Editing a minibinder against a Spirosoma response regulatory domain

An exposed strand edge poses a mixed chemical problem: its backbone needs hydrogen-bond partners, while the surrounding side chains offer both oily surface and charge. The site studied here, on a response regulatory domain-containing protein from Spirosoma, was such an edge, flanked by helices bearing tyrosine, glutamine and arginine. All structures and binding effects below were predicted by computation, and none was measured.

Target sequence: MKPIQGQLHLTTNFNNAKLLVIESNNSHWELIQQALKSSLHEVTCQHAATAEEALRLINQWTEQELGLPKLIILDLYLPHQSDGLSLLQKIKSKEPAISSIPVVIFSASGARSDIQSAYQSGASAYMIKPQDAQQWTRVFTHLRQYWWETVHLPNVNYRL

Starting binder, 76 residues: SLIIRVAFVFDGNGNIYAYIIDEDGNLLSEPTPYEELEEVLEIFKEFLEEFEEEGDEEDAEAAREAIAKLEKIINQ

The binder's first strand paired with the target's through backbone hydrogen bonds from F8, F10 and G12 to target Y126 and I128. A binder loop reached target R112, Q116 and Q120, and the end of the second helix lay against target Y146 and T150. Every edit below refers to the binder.

The first candidate was F10Q/N13G/E30K. F10 had rested against target M127, H142, Y146 and W147, while N13 grazed target Q135 and R138, and E30 grazed target R112. Set against the starting design, its predicted binding was far inferior. No reliable bound arrangement emerged. A polar amide probably suited that largely hydrophobic patch poorly, though lysine near R112 could also have hurt.

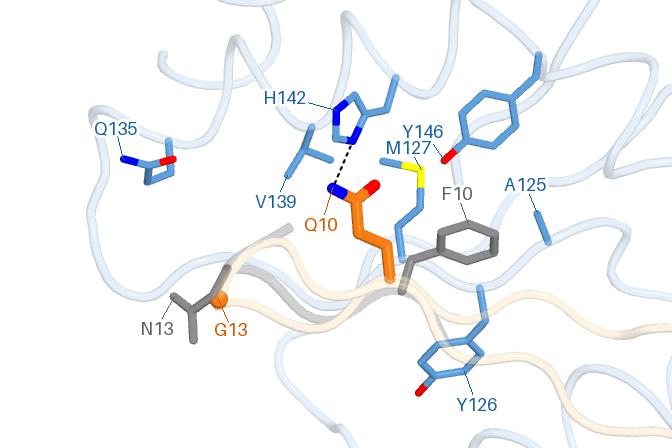
F10Q and N13G near target M127, Q135, H142 and Y146, with old side chains gray, new ones orange and target residues blue. Throughout, dashed lines are the polar contacts of just the one model drawn; only those that persist from model to model count as bonds in the text.

Next came G25L/I73L/Q76V. G25 had skimmed target Q116, Y119 and Q120; I73 and Q76 both touched target Y146, Q76 with a hydrogen bond. The combination was strongly unfavorable for predicted binding, and the binder could not be placed with confidence. Leucine may have strained a turn that needed glycine, and valine could not make the side-chain hydrogen bond of glutamine.

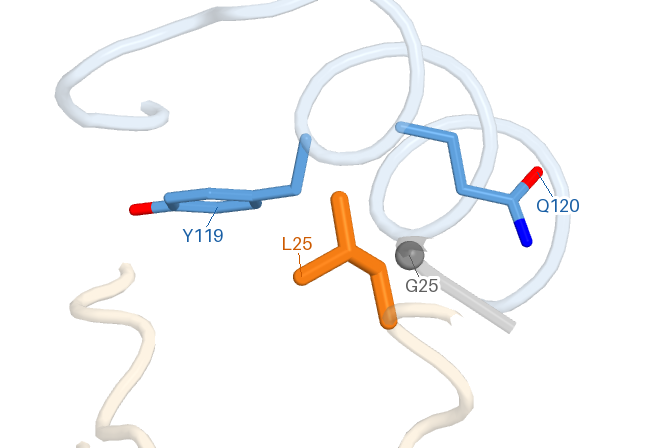
G25L beside target Y119 and Q120.

F10I/G12A altered the F10 patch and the glycine whose backbone bonded to target I128. It was evaluated for its effect on binding, and the computed call was neutral, so the starting design stayed. I10 kept the strand pairing and touched target M127 and H142, but not Y146 or W147. The binder shifted: A12 lost the I128 bond, K72 left target T150, and the G14 backbone bonded to target H142. Losses and gains may have cancelled.

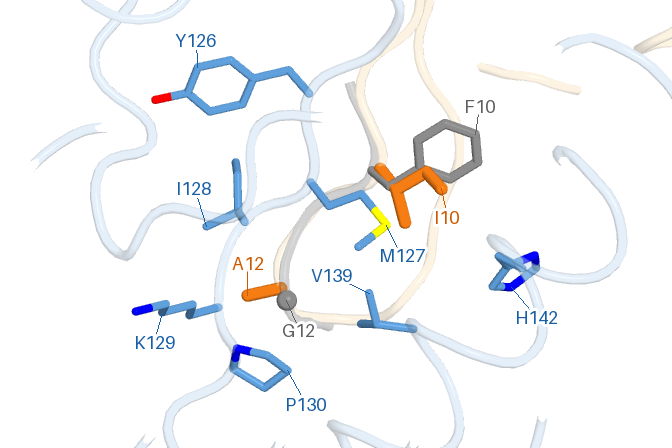
F10I and G12A with target Y126, M127, I128 and H142.

In N13D/K72A, the old N13 had only brushed the target, whereas K72 lay against target T150 and hydrogen-bonded to its backbone. The pair improved predicted binding and became the best design so far. D13 made a backbone-mediated hydrogen bond with target R138, A72 met target E149, and binder F8 reached target Y146. A negative charge near arginine or a closer-fitting helix might have helped, but the edits were not separated.

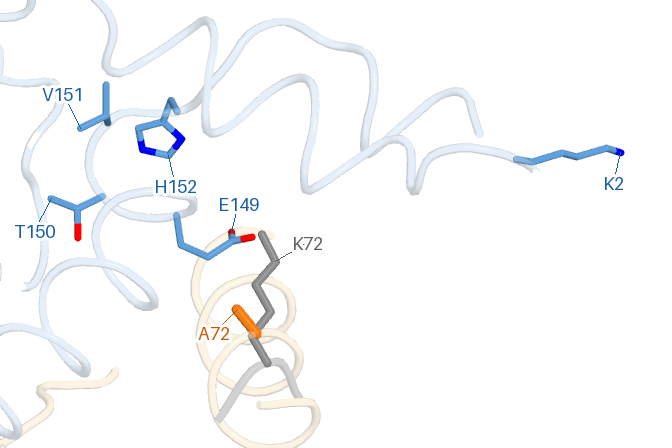
K72A near target E149 and T150.

A62F/K69L changed the second helix, where A62 had no lasting target contact and K69 grazed target Y146. According to the prediction, it bound far worse than the best design so far. Neither new residue engaged the target steadily, although binder L27 gained a backbone hydrogen bond to target R112. The contacts did not explain the loss.

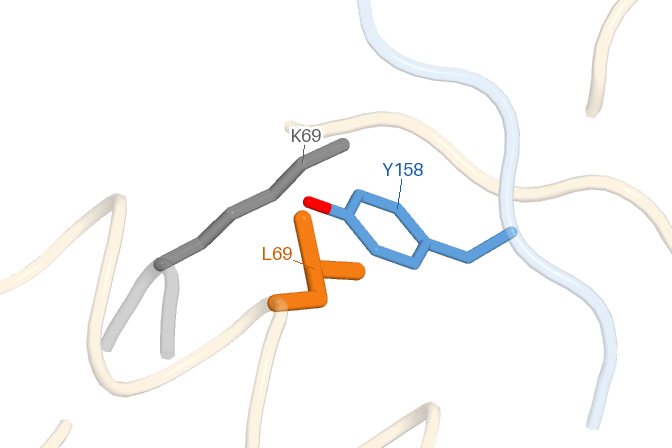
K69L near target Y158, with the old binder laid onto the new pose.

A62F/E65R/K69L added a charge reversal at E65, which had also stood clear of the target. Predicted affinity stood far below that of the best design so far. The binder moved, its L2 and I3 meeting target L160 and N157, and its F8 trading target Y146 for T150. None of the edited residues held a contact, so any harm was probably indirect.

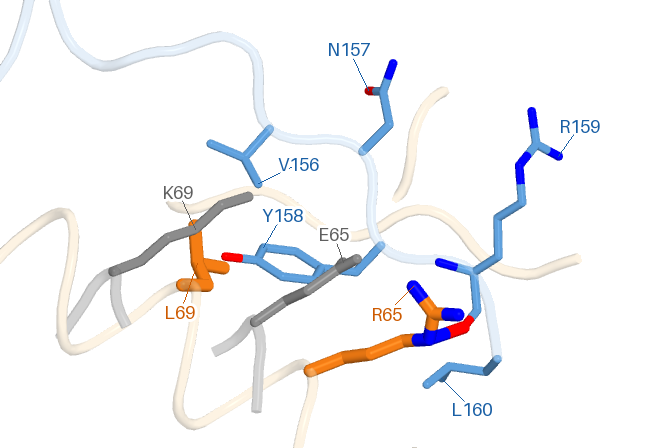
E65R and K69L near target V156 to L160, with the old binder laid onto the new pose.

E65R/I73F paired that reversal with a ring in place of the isoleucine touching target Y146. Compared with the best design so far, its modelled binding was far inferior. F73 still met Y146, but the binder shifted, and its L27 backbone bonded to target R112. The ring may have been too bulky, or R65 may have disturbed the helix.

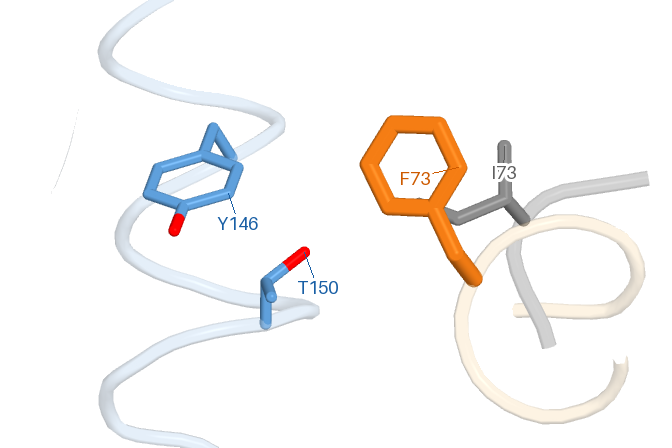
I73F with target Y146 and T150, the old binder laid onto the new pose.

F8M/D24A followed. F8 had made backbone hydrogen bonds to target Y119 and Y126 and touched target Y146, while D24 grazed target Y119 and Q120. The pair was unfavorable for predicted binding. M8 kept the backbone bonds but lost Y146, and A24 remained peripheral. The missing aromatic contact was a plausible cause, though D24A could have contributed.

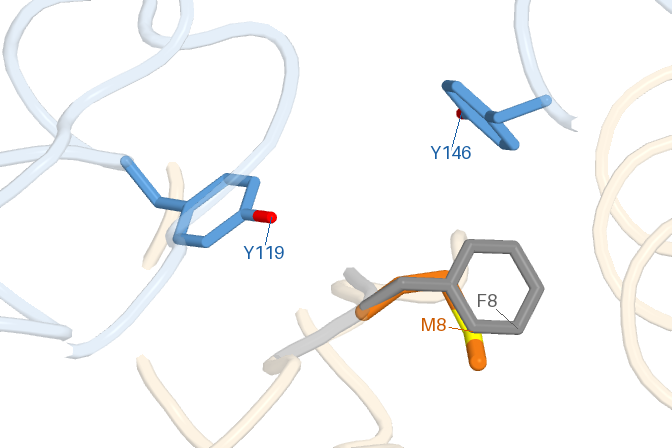
F8M between target Y119 and Y146.

A7I/A68R enlarged two alanines, A7 against target Y119 and A68 just within reach of target E149. On evaluation, the computed call for binding was strongly unfavorable. The model gave no trustworthy complex. Branched isoleucine may not have fitted beside Y119, and any attraction between R68 and E149 evidently did not compensate.

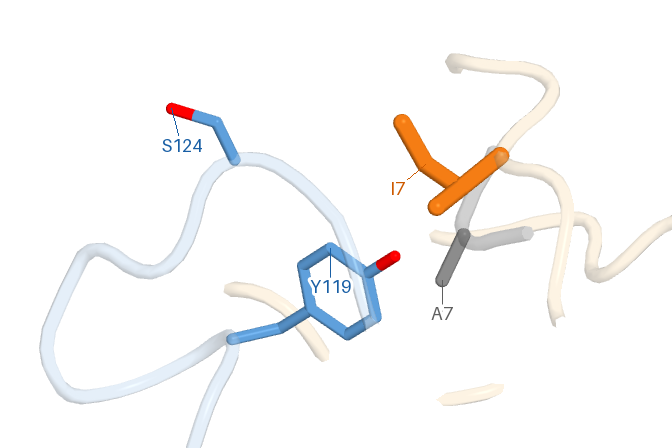
A7I near target Y119 and S124.

D59A/A62F changed two second-helix residues that had no sustained target contact. It improved predicted binding and was carried forward with N13D/K72A. Neither new residue engaged the target, so the contacts offered no explanation; a steadier binder fold was one possibility. The result cast suspicion on K69L in the earlier A62F candidates, unless F62 needed A59 beside it.

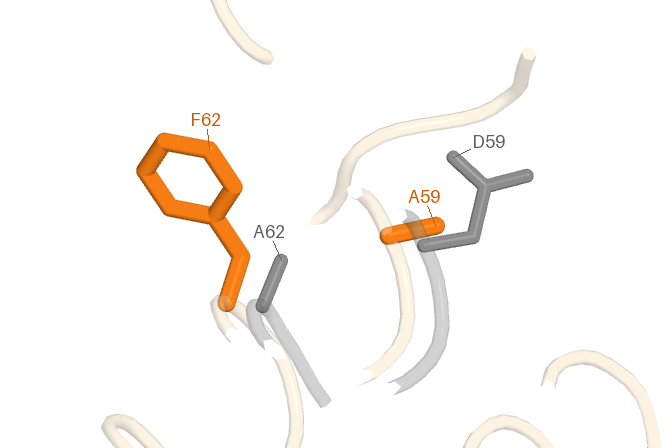
D59A and A62F, with no target residue close enough to be drawn.

In A7G/I43A/E65R, A7 had touched target Y119, I43 sat in the first helix without a steady target contact, and E65 now skimmed target L153. The prediction had it binding far worse than the best design so far. G7 hardly reached Y119 and R65 held no contact. As the binder shifted, its Y19 met target I115, while A72 and Q76 left target E149 and Q145. Glycine may have loosened the strand, and the smaller residue at 43 may have weakened the core.

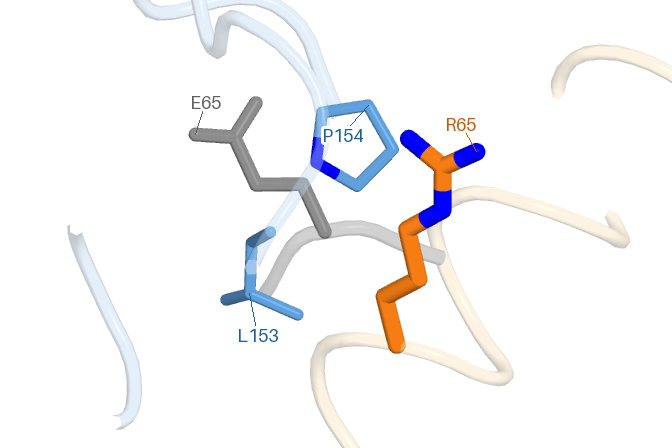
E65R near target L153 and P154.

E65R/I73F was then tried on the updated design, in which E65 and I73 only brushed target L153 and Y146, respectively. Computed affinity stood far below that of the best design so far. F73 pressed against Y146 and binder E30 formed a salt bridge with target R112, but A72 lost target E149. Every candidate carrying E65R had fared badly, making it a suspect, although it was never tested alone.

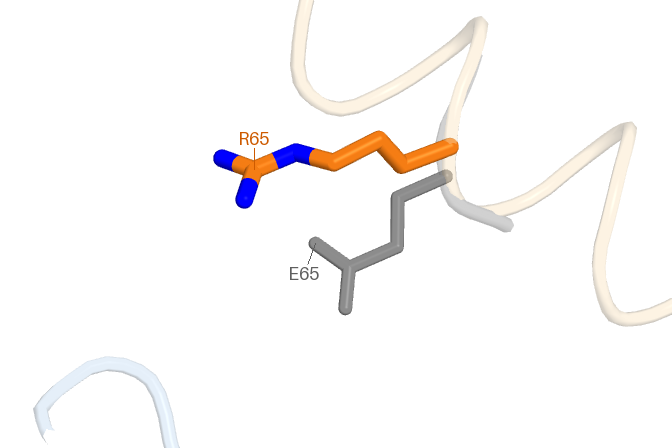
E65R with the old binder laid onto the new pose and no target residue close enough to be drawn.

R5Y/S29P replaced R5, which had no regular target partner, and S29, which made a backbone hydrogen bond with target R112. Against the best design so far, predicted binding was far inferior, and the docking was too uncertain to read. Proline lacks a backbone NH and restricts loop shape, so it may have disrupted the approach to R112; the role of Y5 remained unknown.

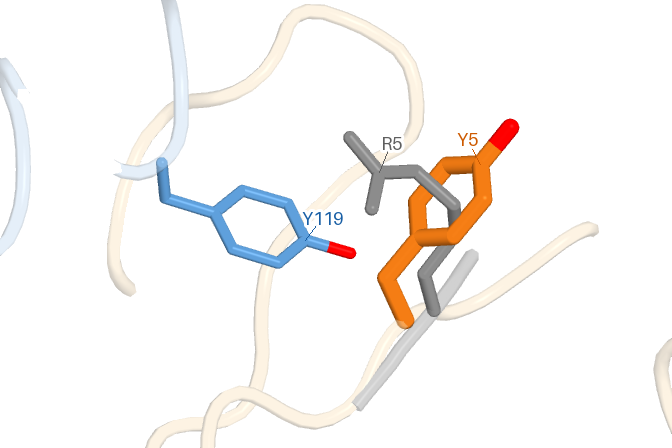
R5Y near target Y119.

I4L/F10W/S29T came next. I4 had stayed clear of the target, F10 lay against target M127, H142 and Y146, and S29 bonded to target R112. The combination was favorable for predicted binding and became the best design so far. L4 stayed clear, and W10 and T29 kept their predecessors' contacts. Binder E30 gained the R112 salt bridge and I73 settled against Y146, while A72 and Q76 left target E149 and Q145. The larger ring may have filled its patch better, but no single edit could be credited.

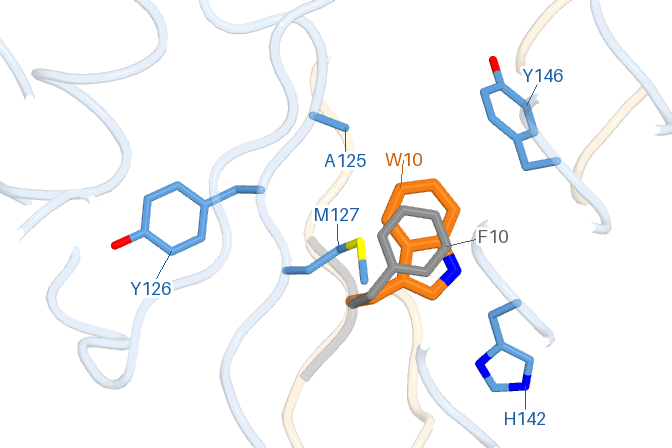
F10W with target Y126, M127, H142 and Y146.

A7Y/D11F put rings into the pairing strand, where A7 touched target Y119 and D11 grazed target I128. The computed call for binding was strongly unfavorable, with no dependable placement of the binder. Isoleucine, glycine and tyrosine at position 7 had now all accompanied large losses. This suggested a space sized for alanine, though each came with other edits.

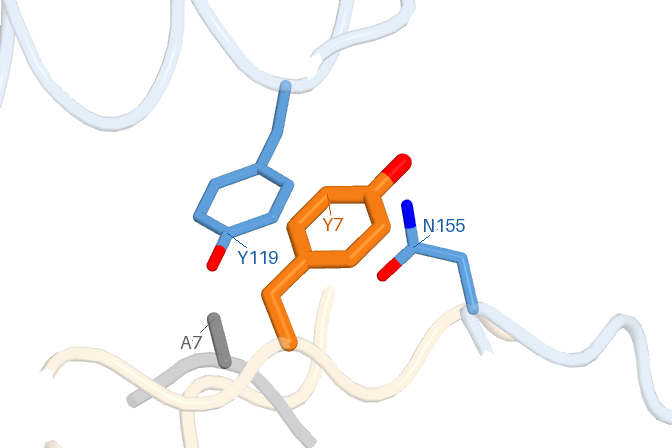
A7Y near target Y119 and N155.

In G14D/T29W, G14 had lightly touched target R138 and H142, and T29 made the backbone bond with target R112. The pair severely impaired predicted binding. Yet D14 formed a salt bridge with R138 and a hydrogen bond with H142, and W29 kept the backbone bond. Binder E30 lost its R112 salt bridge. Crowding by tryptophan, or strain from replacing glycine, may have outweighed the new polar contacts.

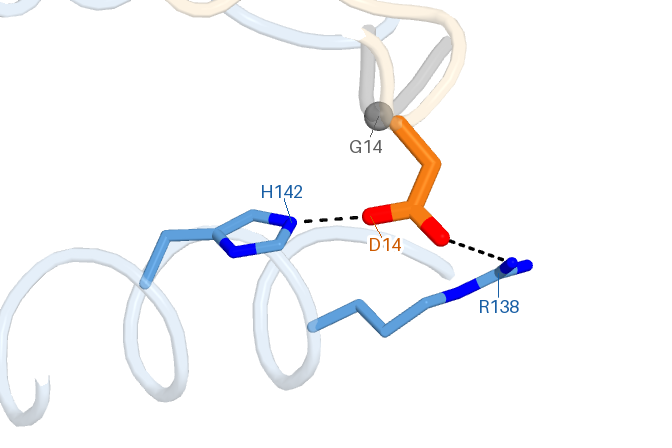
G14D with target R138 and H142.

D13S/A72R changed D13, by now only brushing target R138, and A72, which rested against target T150. According to the prediction, it bound about as well as the best design so far, and it was not kept. S13 still grazed R138, and R72 lay against target E149 and T150. Both positions seemed tolerant, unless opposing effects cancelled.

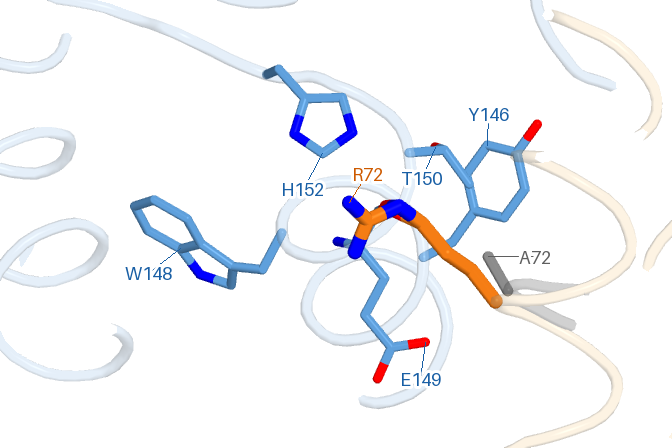
A72R near target Y146, E149 and T150.

The best design overall carried I4L/F10W/N13D/S29T/D59A/A62F/K72A. It was predicted to bind far better than the starting design, with a confidently modelled interface.

Final sequence: SLILRVAFVWDGDGNIYAYIIDEDGNLLTEPTPYEELEEVLEIFKEFLEEFEEEGDEEAAEFAREAIAKLEAIINQ

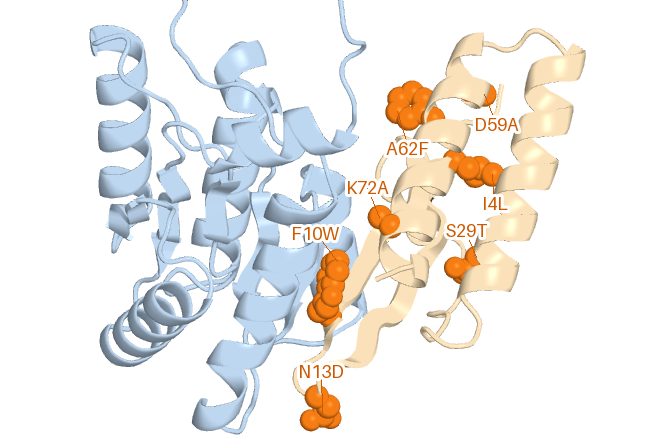
The whole final complex, with the target pale blue, the binder pale orange and side chains that differ from the start as orange spheres.

Taken together, the predictions favored a binder strand paired with target Y126 and I128 through the backbones of positions 8 and 10. Along it, they favored alanine at 7 against target Y119, phenylalanine over methionine at 8, and the unedited V9 against target I115, Y126 and I128. Position 10 suited a hydrophobic side chain against target M127, H142 and Y146, with tryptophan in the best design and isoleucine tolerated. In the binder loop, N26 bonded to target Q120, L27 lay against target R112 and Q116, and a small residue at 29 and acidic E30 engaged R112. Binder I73 met target Y146, while position 72, by target T150, accepted short or long side chains.

The predictions argued against resizing position 7, polar glutamine at 10, proline or tryptophan at 29, replacing G14, G25 or I73, and introducing E65R or K69L, all with the caution that these edits came in combinations. Added contacts alone did not ensure better predicted binding, and residues away from the interface could matter as well.